The target is an aldolase from Alphaproteobacteria.

Target sequence: MSFDDRKKASEKKFEMDQQSMFKIEARASKLIGAWAAEKMGLEGDAIAEYAKEVVVANLDEPGYDDVKRKLMGDFSEYEVSVSEHEIDHMIIKFVEMATEQVLQDTKG

Starting nanobody (VHH), numbered sequentially along the chain: EVKLVESGGGLVQPGGSLRLSCAASGSLSDFLAVGWYRQTPGKQRDLVADIFVNGRTNYGDSVKGRFTISRDNTKNTVYLQMNSLKPEDTAVYYCYGLDFGLDEYWGQGTQVTVSS

Backbone model:
């Protein structure tokens, strides 16, 4: 295997990993948003609409700081008793779930 | 079923311009991202440009500064303005969409040929 062959293989793997990481972040934000919507007592289509807002909030910068800020503000408005520590924990949990779901989808 | 239909491809001389259009059968607001990939025979599809629901754009390195993606939500159409075209831009250009369920949608493709 030549150096050029190894470079091409690495670049292809890197491109696939970036696509997977973006899909993981979008999926996690959607899951987080659905969970948060249920905590706020939203039902039906409103759950899906709120989850979209959370996904869009995550698009502005890397990481989940924008998502966390949105949830803290919305939970305060809806008088939902969920601590910052619990939000941090749920973000980690949903990132793990999203990772599994995205990797399962890409196999198919 | 959501459908994406490309138009605007064709033959153009080096240095010329083309504008591709992609019409969606549904609302563009149902897509997290829409954009364009291109493919030459025997190669993988490469990202040309995409635009996110919040207006954020990304461009492939080889087209930055020459191509511009935009969208018109009232017409449910995505545009790719291609300027300063080079022979290496010759490819089939595919419209694609990524919805909030993370499903991918692909158009049929439109041929762009840049040749003297």
């Amino acid at each position: 295997m030549s150096f050029d062959d190894r470079k091409k293989a690495s670049e292809k793997k890197f491109e696939m990993d970036q696509q997977s990481m973006f899909k993981i972040e979008a999926r996690a934000s959607k899951l987080i948003g659905a969970w948060a919507a249920e905590k706020m007592g939203l039902e039906g289509d409103a759950i899906a609409e709120y989850a979209k807002e959370v996904v869009v909030a995550n698009l502005d910068e890397p990481g989940y700081d924008d998502v966390k800020r949105k949830l803290m503000g919305d939970f305060s408005e809806y008088e939902v008793s969920v601590s910052e520590h619990e939000i941090d924990h749920m973000i980690i949990k949903f990132v793990e779930m999203a990772t599994e779901q995205v990797l399962q989808d890409t196999k198919g | 079923e959501v459908k994406l239909v490309e138009s605007g491809g064709g033959l153009v001389q080096p240095g010329g311009s083309l504008r591709l259009s992609c019409a969606a059968s549904g609302s563009l607001s149902d897509f997290l991202a829409v954009g364009w990939y291109r493919q030459t025979p025997g190669k993988q599809r490469d990202l040309v440009a995409d635009i996110f629901v919040n207006g954020r754009t990304n461009y492939g390195d080889s087209v930055k500064g020459r191509f511009t993606i935009s969208r018109d939500n009232t017409k449910n159409t995505v545009y790719l303005q291609m300027n300063s075209l080079k022979p290496e831009d010759t490819a089939v250009y595919y419209c694609y969409g990524l919805d909030f369920g993370l499903d991918e949608y692909w158009g049929q493709g439109t041929q762009v040929t840049v040749s003297s």

Every structure and outcome here is a computer prediction, and none has been measured.

## Variant 1: E104D

Binder E104, in CDR3, forms a salt bridge with target K23. What happens when the swap E104D shortens it?

Result: The swap is predicted to be harmless, with no clear gain, so the starting design remains the parent (the best design so far). D104 still pairs with K23, which suggests that either length of acidic side chain can reach the lysine.

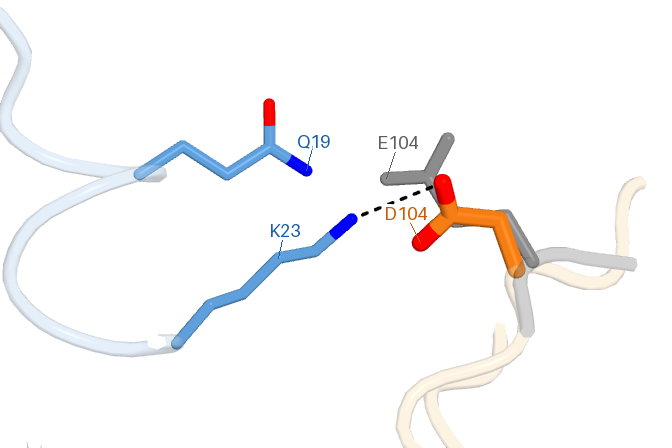
E104D near target Q19 and K23, with the old side chain gray, the new one orange and target residues blue. Each close-up shows one of several predicted models, with close polar atoms joined by dashes; the description keeps to bonds found in a majority of the models.

## Variant 2: D103N

Binder D103, also in CDR3, has no consistent contact with the target. Does removing its charge with D103N matter?

Result: Predicted binding is essentially unchanged, and the parent stays. N103 also keeps clear of the target, although neighboring binder L102 gains a contact with target A26. The charge here appears to contribute little.

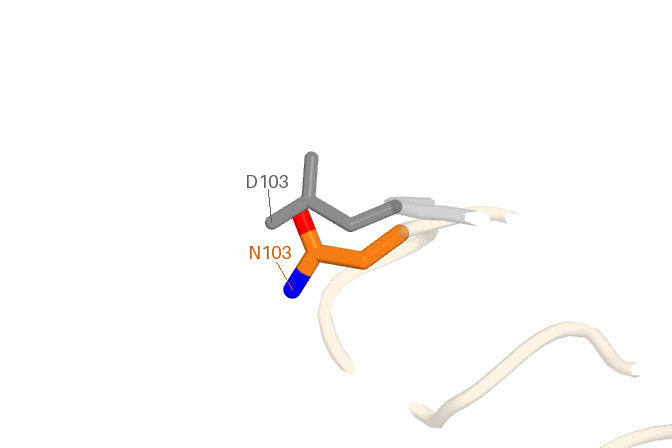
D103N, with no target residue close enough to be drawn.

## Variant 3: L98I

In CDR3, binder L98 rests against target F22. How does L98I, which moves the side chain's branch point, compare?

Result: The variant is level with the parent by the score and is not carried forward. I98 keeps the F22 contact and also reaches target K23. Either shape of hydrophobic side chain seems to suit the aromatic ring.

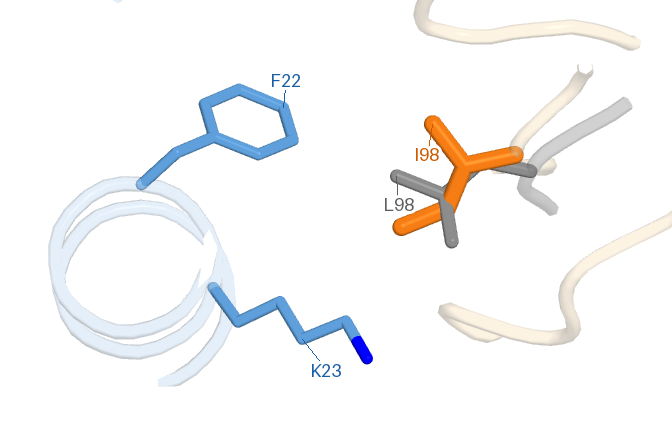
L98I beside target F22 and K23.

## Variant 4: L32P, V53P, G101P

Binder L32 in CDR1 lies against target F22, V55 and L59, and binder V53 in CDR2 meets target V56. Binder G101 in CDR3 only grazes target R27 and K30. What follows from L32P, V53P and G101P together?

Result: Predicted binding is weaker, and the parent is kept. The variant has no reliably modelled position on the target, so its contacts cannot be read. Proline restricts the backbone and lacks an amide hydrogen, so these swaps may distort the loops, but their effects cannot be separated.

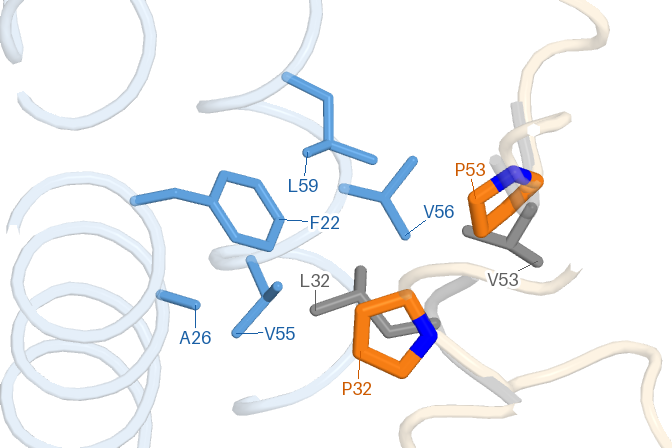
L32P and V53P laid onto the parent's pose, near target F22, A26, V55, V56 and L59.

## Variant 5: F100S

The ring of binder F100, in CDR3, sits against target K52 and V55. What does the small, polar serine of F100S do there?

Result: This swap is predicted to be harmful and is dropped. The binding arrangement becomes uncertain. Since nothing else changes, the ring probably matters: it can cover the valine and the hydrocarbon stretch of the lysine, which serine is too small to do.

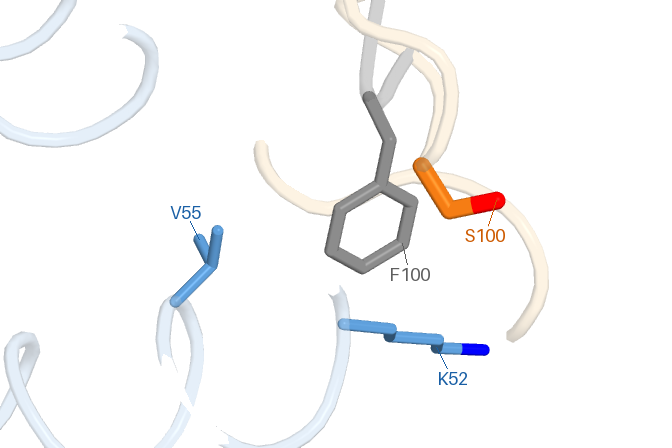
F100S beside target K52 and V55.

## Variant 6: L32P, F100Y, G101S

Binder L32 contacts target F22, V55 and L59, binder F100 contacts target K52 and V55, and binder G101 skims target R27 and K30. How does the combination L32P, F100Y and G101S fare?

Result: Predicted affinity decreases, so the parent stands. No dependable complex emerges. Tyrosine preserves the ring at 100 while adding a hydroxyl, but any effect is confounded by the proline at 32 and the loss of a flexible glycine.

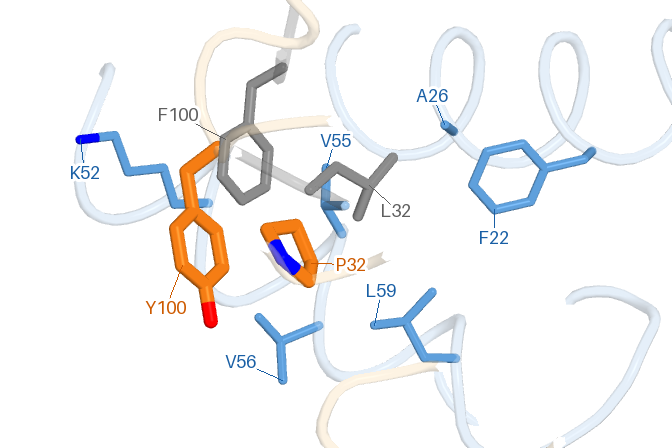
F100Y and L32P near target F22, A26, K52, V55, V56 and L59.

## Variant 7: R56K, F100Y, G101R

Binder R56, in CDR2, hydrogen-bonds to the backbone of target L59. Binder F100 lies on target K52 and V55, while binder G101 brushes target R27 and K30. What is the effect of R56K, F100Y and G101R?

Result: The variant is inferior by the score and is set aside. Its placement is too uncertain to show contacts. An arginine at 101 might be repelled by the positive R27 and K30, though either of the other swaps could contribute.

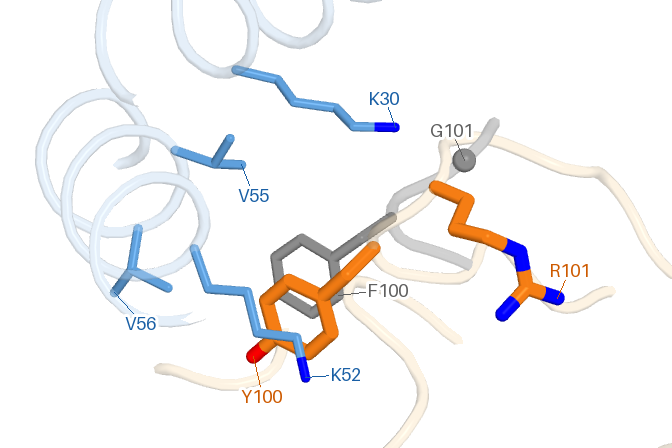
F100Y and G101R near target K30, K52, V55 and V56.

## Variant 8: L32W, F52M, F100D

Binder L32 and binder F52, in CDR2, both touch target F22 and L59. L32 also reaches target V55, and binder F100 meets target K52 and V55. How does the interface respond to L32W, F52M and F100D?

Result: Predicted binding is weaker, and the parent is unchanged. The nanobody finds no well-defined position. Added bulk at 32, a lost ring at 52 and a charge beside V55 could each disturb the hydrophobic fit, and this variant cannot distinguish them.

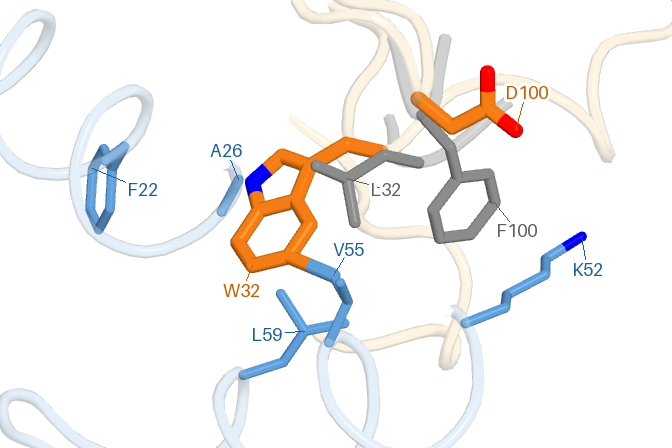
L32W and F100D near target F22, A26, K52, V55 and L59.

## Variant 9: A33Q

Binder A33, in CDR1, makes no regular contact with the target. What comes of the longer, polar side chain of A33Q?

Result: Predicted affinity increases greatly, and this variant becomes the parent. Q33 hydrogen-bonds to target Q19 and leans against target F22, while binder L102 picks up target A26. Glutamine apparently spans a gap that alanine cannot, bringing an amide that can both donate and accept hydrogen bonds to the amide of Q19.

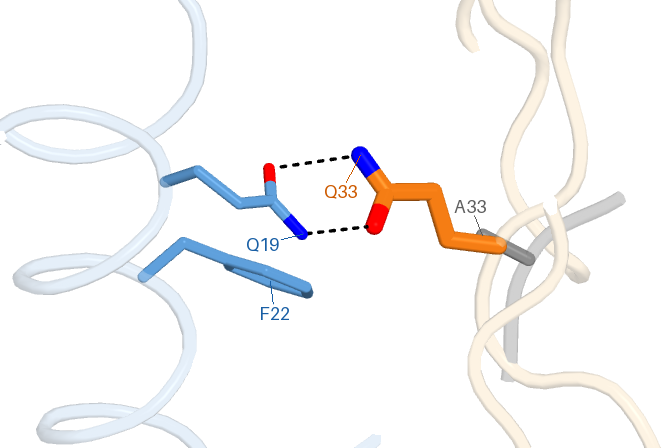
A33Q beside target Q19 and F22.

## Variant 10: V34T, R56K, G101D

Binder V34, in CDR1, has no sustained target contact. In the current parent, binder R56 hydrogen-bonds to the backbone of target L59 and D60, and binder G101 only grazes target R27 and K30. What do V34T, R56K and G101D do together?

Result: Predicted binding is stronger, and all three swaps pass into the new parent. T34 stays off the target, K56 keeps the backbone bonds, and D101 forms a salt bridge with K30. Binder L102 trades target A26 for K23. The new charge pair is a plausible source of the gain, but this variant does not isolate it.

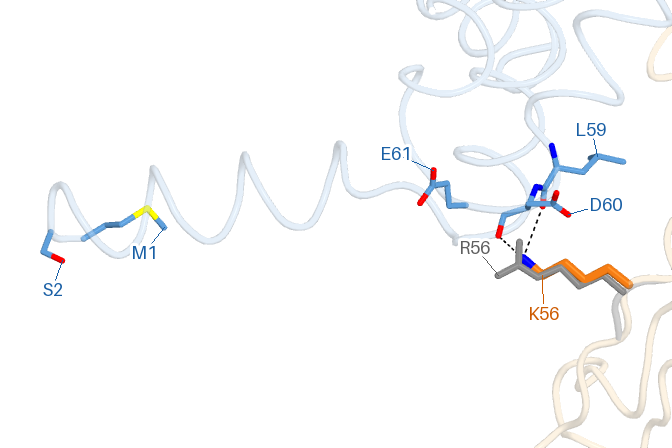
R56K near target M1, S2, L59, D60 and E61.

## Variant 11: D101W

Binder D101 now pairs with target K30. What happens when D101W puts a large, neutral ring system in its place?

Result: Predicted affinity decreases, so D101 is retained. W101 makes only glancing contact with K30, and binder L102 loses target K23. This supports the idea that an opposite charge suits the lysine better than bulk, although tryptophan may also unsettle the loop.

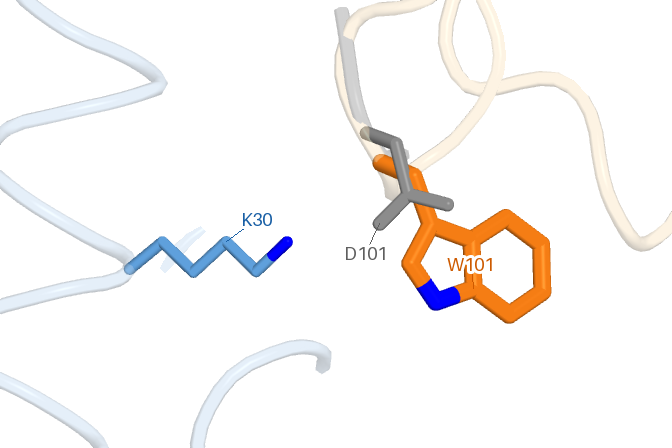
D101W beside target K30.

## Variant 12: L102G

Binder L102, in CDR3, lies along target K23 and R27. What does removing its side chain with L102G do?

Result: The swap is predicted to be harmless, though no improvement, and the parent keeps L102. G102 retains only a faint contact with R27. The leucine's contacts with these long, flexible side chains seem to add little, a reminder that a residue can touch the target without being essential.

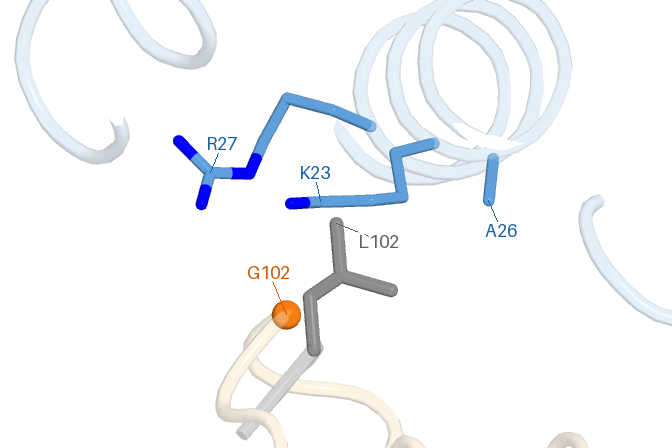
L102G near target K23, A26 and R27.

## Variant 13: F52W

Binder F52 nestles against target F22 and L59. How does the larger aromatic side chain of F52W perform?

Result: Predicted binding is much weaker, and F52 stays. W52 still touches F22 and L59, but the hydrogen bonds from binder Q33 and Y96 (in CDR3) to target Q19 disappear, as does a contact between binder L98 and target K23. New salt bridges, from binder D30 to target K52 and from binder K56 to target D60, do not compensate. The extra bulk probably shifts the nanobody away from Q19.

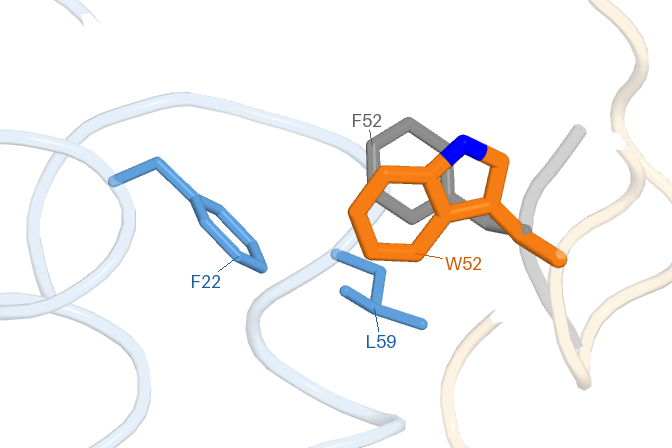
F52W beside target F22 and L59.

## Variant 14: F52Y, Y96K, E104Q

Binder F52 contacts target F22 and L59, binder Y96 hydrogen-bonds to target Q19, and binder E104 pairs with target K23. What is the outcome of F52Y, Y96K and E104Q?

Result: The combination is predicted to be harmful and is not kept. Y52 holds the same partners, but K96 and Q104 make no lasting target contact. Also lost are the links from binder Q33 to target Q19, binder K56 to the target L59 backbone, and binder L98 to target K23. Binder D30 gains a salt bridge with target K52. The missing polar contacts likely explain the decline, though no single swap can be blamed.

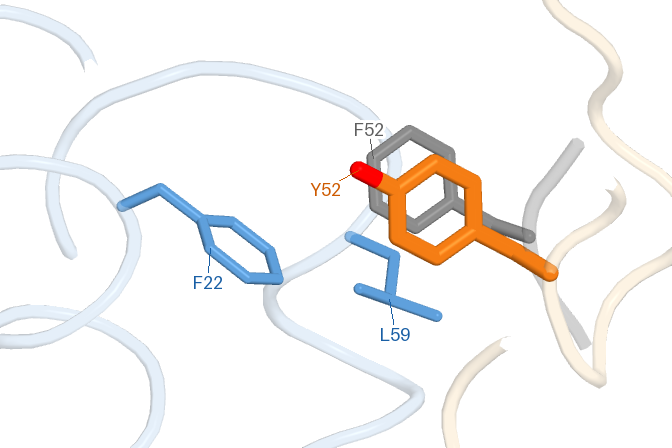
F52Y beside target F22 and L59.

## Variant 15: F52Y, L98M, F100M

Binder F52 touches target F22 and L59, and binder L98 touches target F22 and K23. Binder F100 now covers target K52, V55 and V56, and its backbone hydrogen-bonds to target K30. How do F52Y, L98M and F100M compare?

Result: By the score, this variant is inferior to the parent, which stays. Y52 and M98 keep their partners, while M100 holds K52 and V56 but loses V55 and the bond to K30. Binder Q33 gains contact with F22, and binder L102 moves from K23 to target A26. Methionine may fill the site at 100 less well than a ring, but the other swaps could share responsibility.

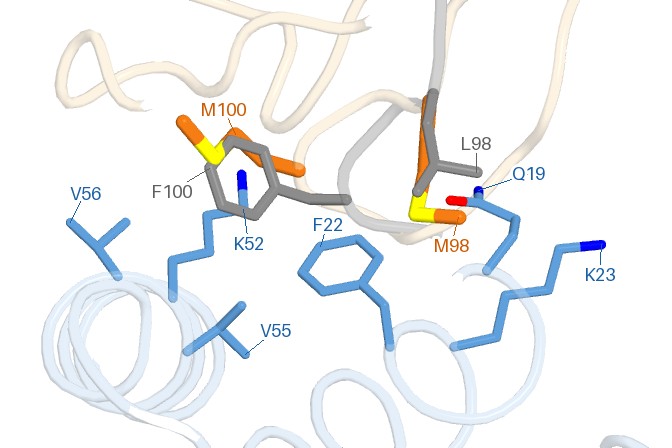
F100M and L98M near target Q19, F22, K23, K52, V55 and V56.

## Variant 16: Q33E

Binder Q33 hydrogen-bonds to target Q19. What does Q33E, similar in shape but negatively charged, do to that pairing?

Result: Predicted affinity decreases, and Q33 is kept. E33 loses the bond to Q19 and only brushes target F22. Binder L98 lets go of target K23, while binder D101 gains a backbone hydrogen bond with target R27. Length alone seems insufficient: glutamate's side chain cannot donate a hydrogen bond, and its charge may be costly beside the F22 ring.

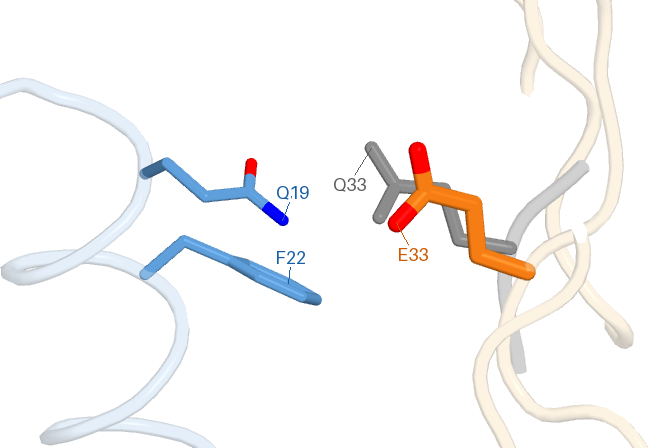
Q33E beside target Q19 and F22.

## The best design and what the target favors

The best design is variant 10, carrying A33Q, V34T, R56K and G101D. Its predicted binding is much stronger than that of the starting nanobody, and the modelled interface has moderate confidence.

Final sequence: EVKLVESGGGLVQPGGSLRLSCAASGSLSDFLQTGWYRQTPGKQRDLVADIFVNGKTNYGDSVKGRFTISRDNTKNTVYLQMNSLKPEDTAVYYCYGLDFDLDEYWGQGTQVTVSS

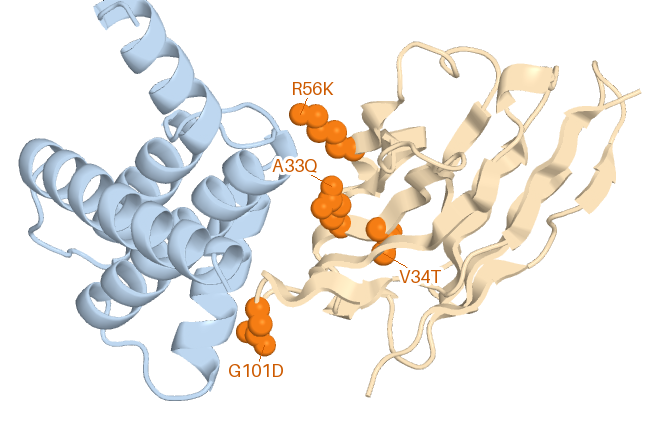
The whole final complex, with the target pale blue, the binder pale orange and side chains that differ from the start as orange spheres.

The predictions favor close hydrophobic coverage of target F22, V55, V56 and L59 by binder L32, F52, V53, L98 and F100. Phenylalanine is preferred to tryptophan at 52 and to serine at 100, while leucine and isoleucine both suit 98.

Around that patch, they favor matched polar partners. A neutral glutamine at binder 33 gives the clearest gain and joins binder Y96 in bonding to target Q19. Acidic side chains at binder 101 and 104 pair with target K30 and K23, and binder N54 and K56 hydrogen-bond to the target's L59–D60 loop. Binder positions 102 and 103 tolerate the swaps tried.

The predictions argue against a negative charge at binder 33, extra bulk at 52, a small polar residue at 100 and tryptophan in place of D101. Prolines in the binding loops and a positive charge at 101 also warrant caution, though they appear only in combined swaps.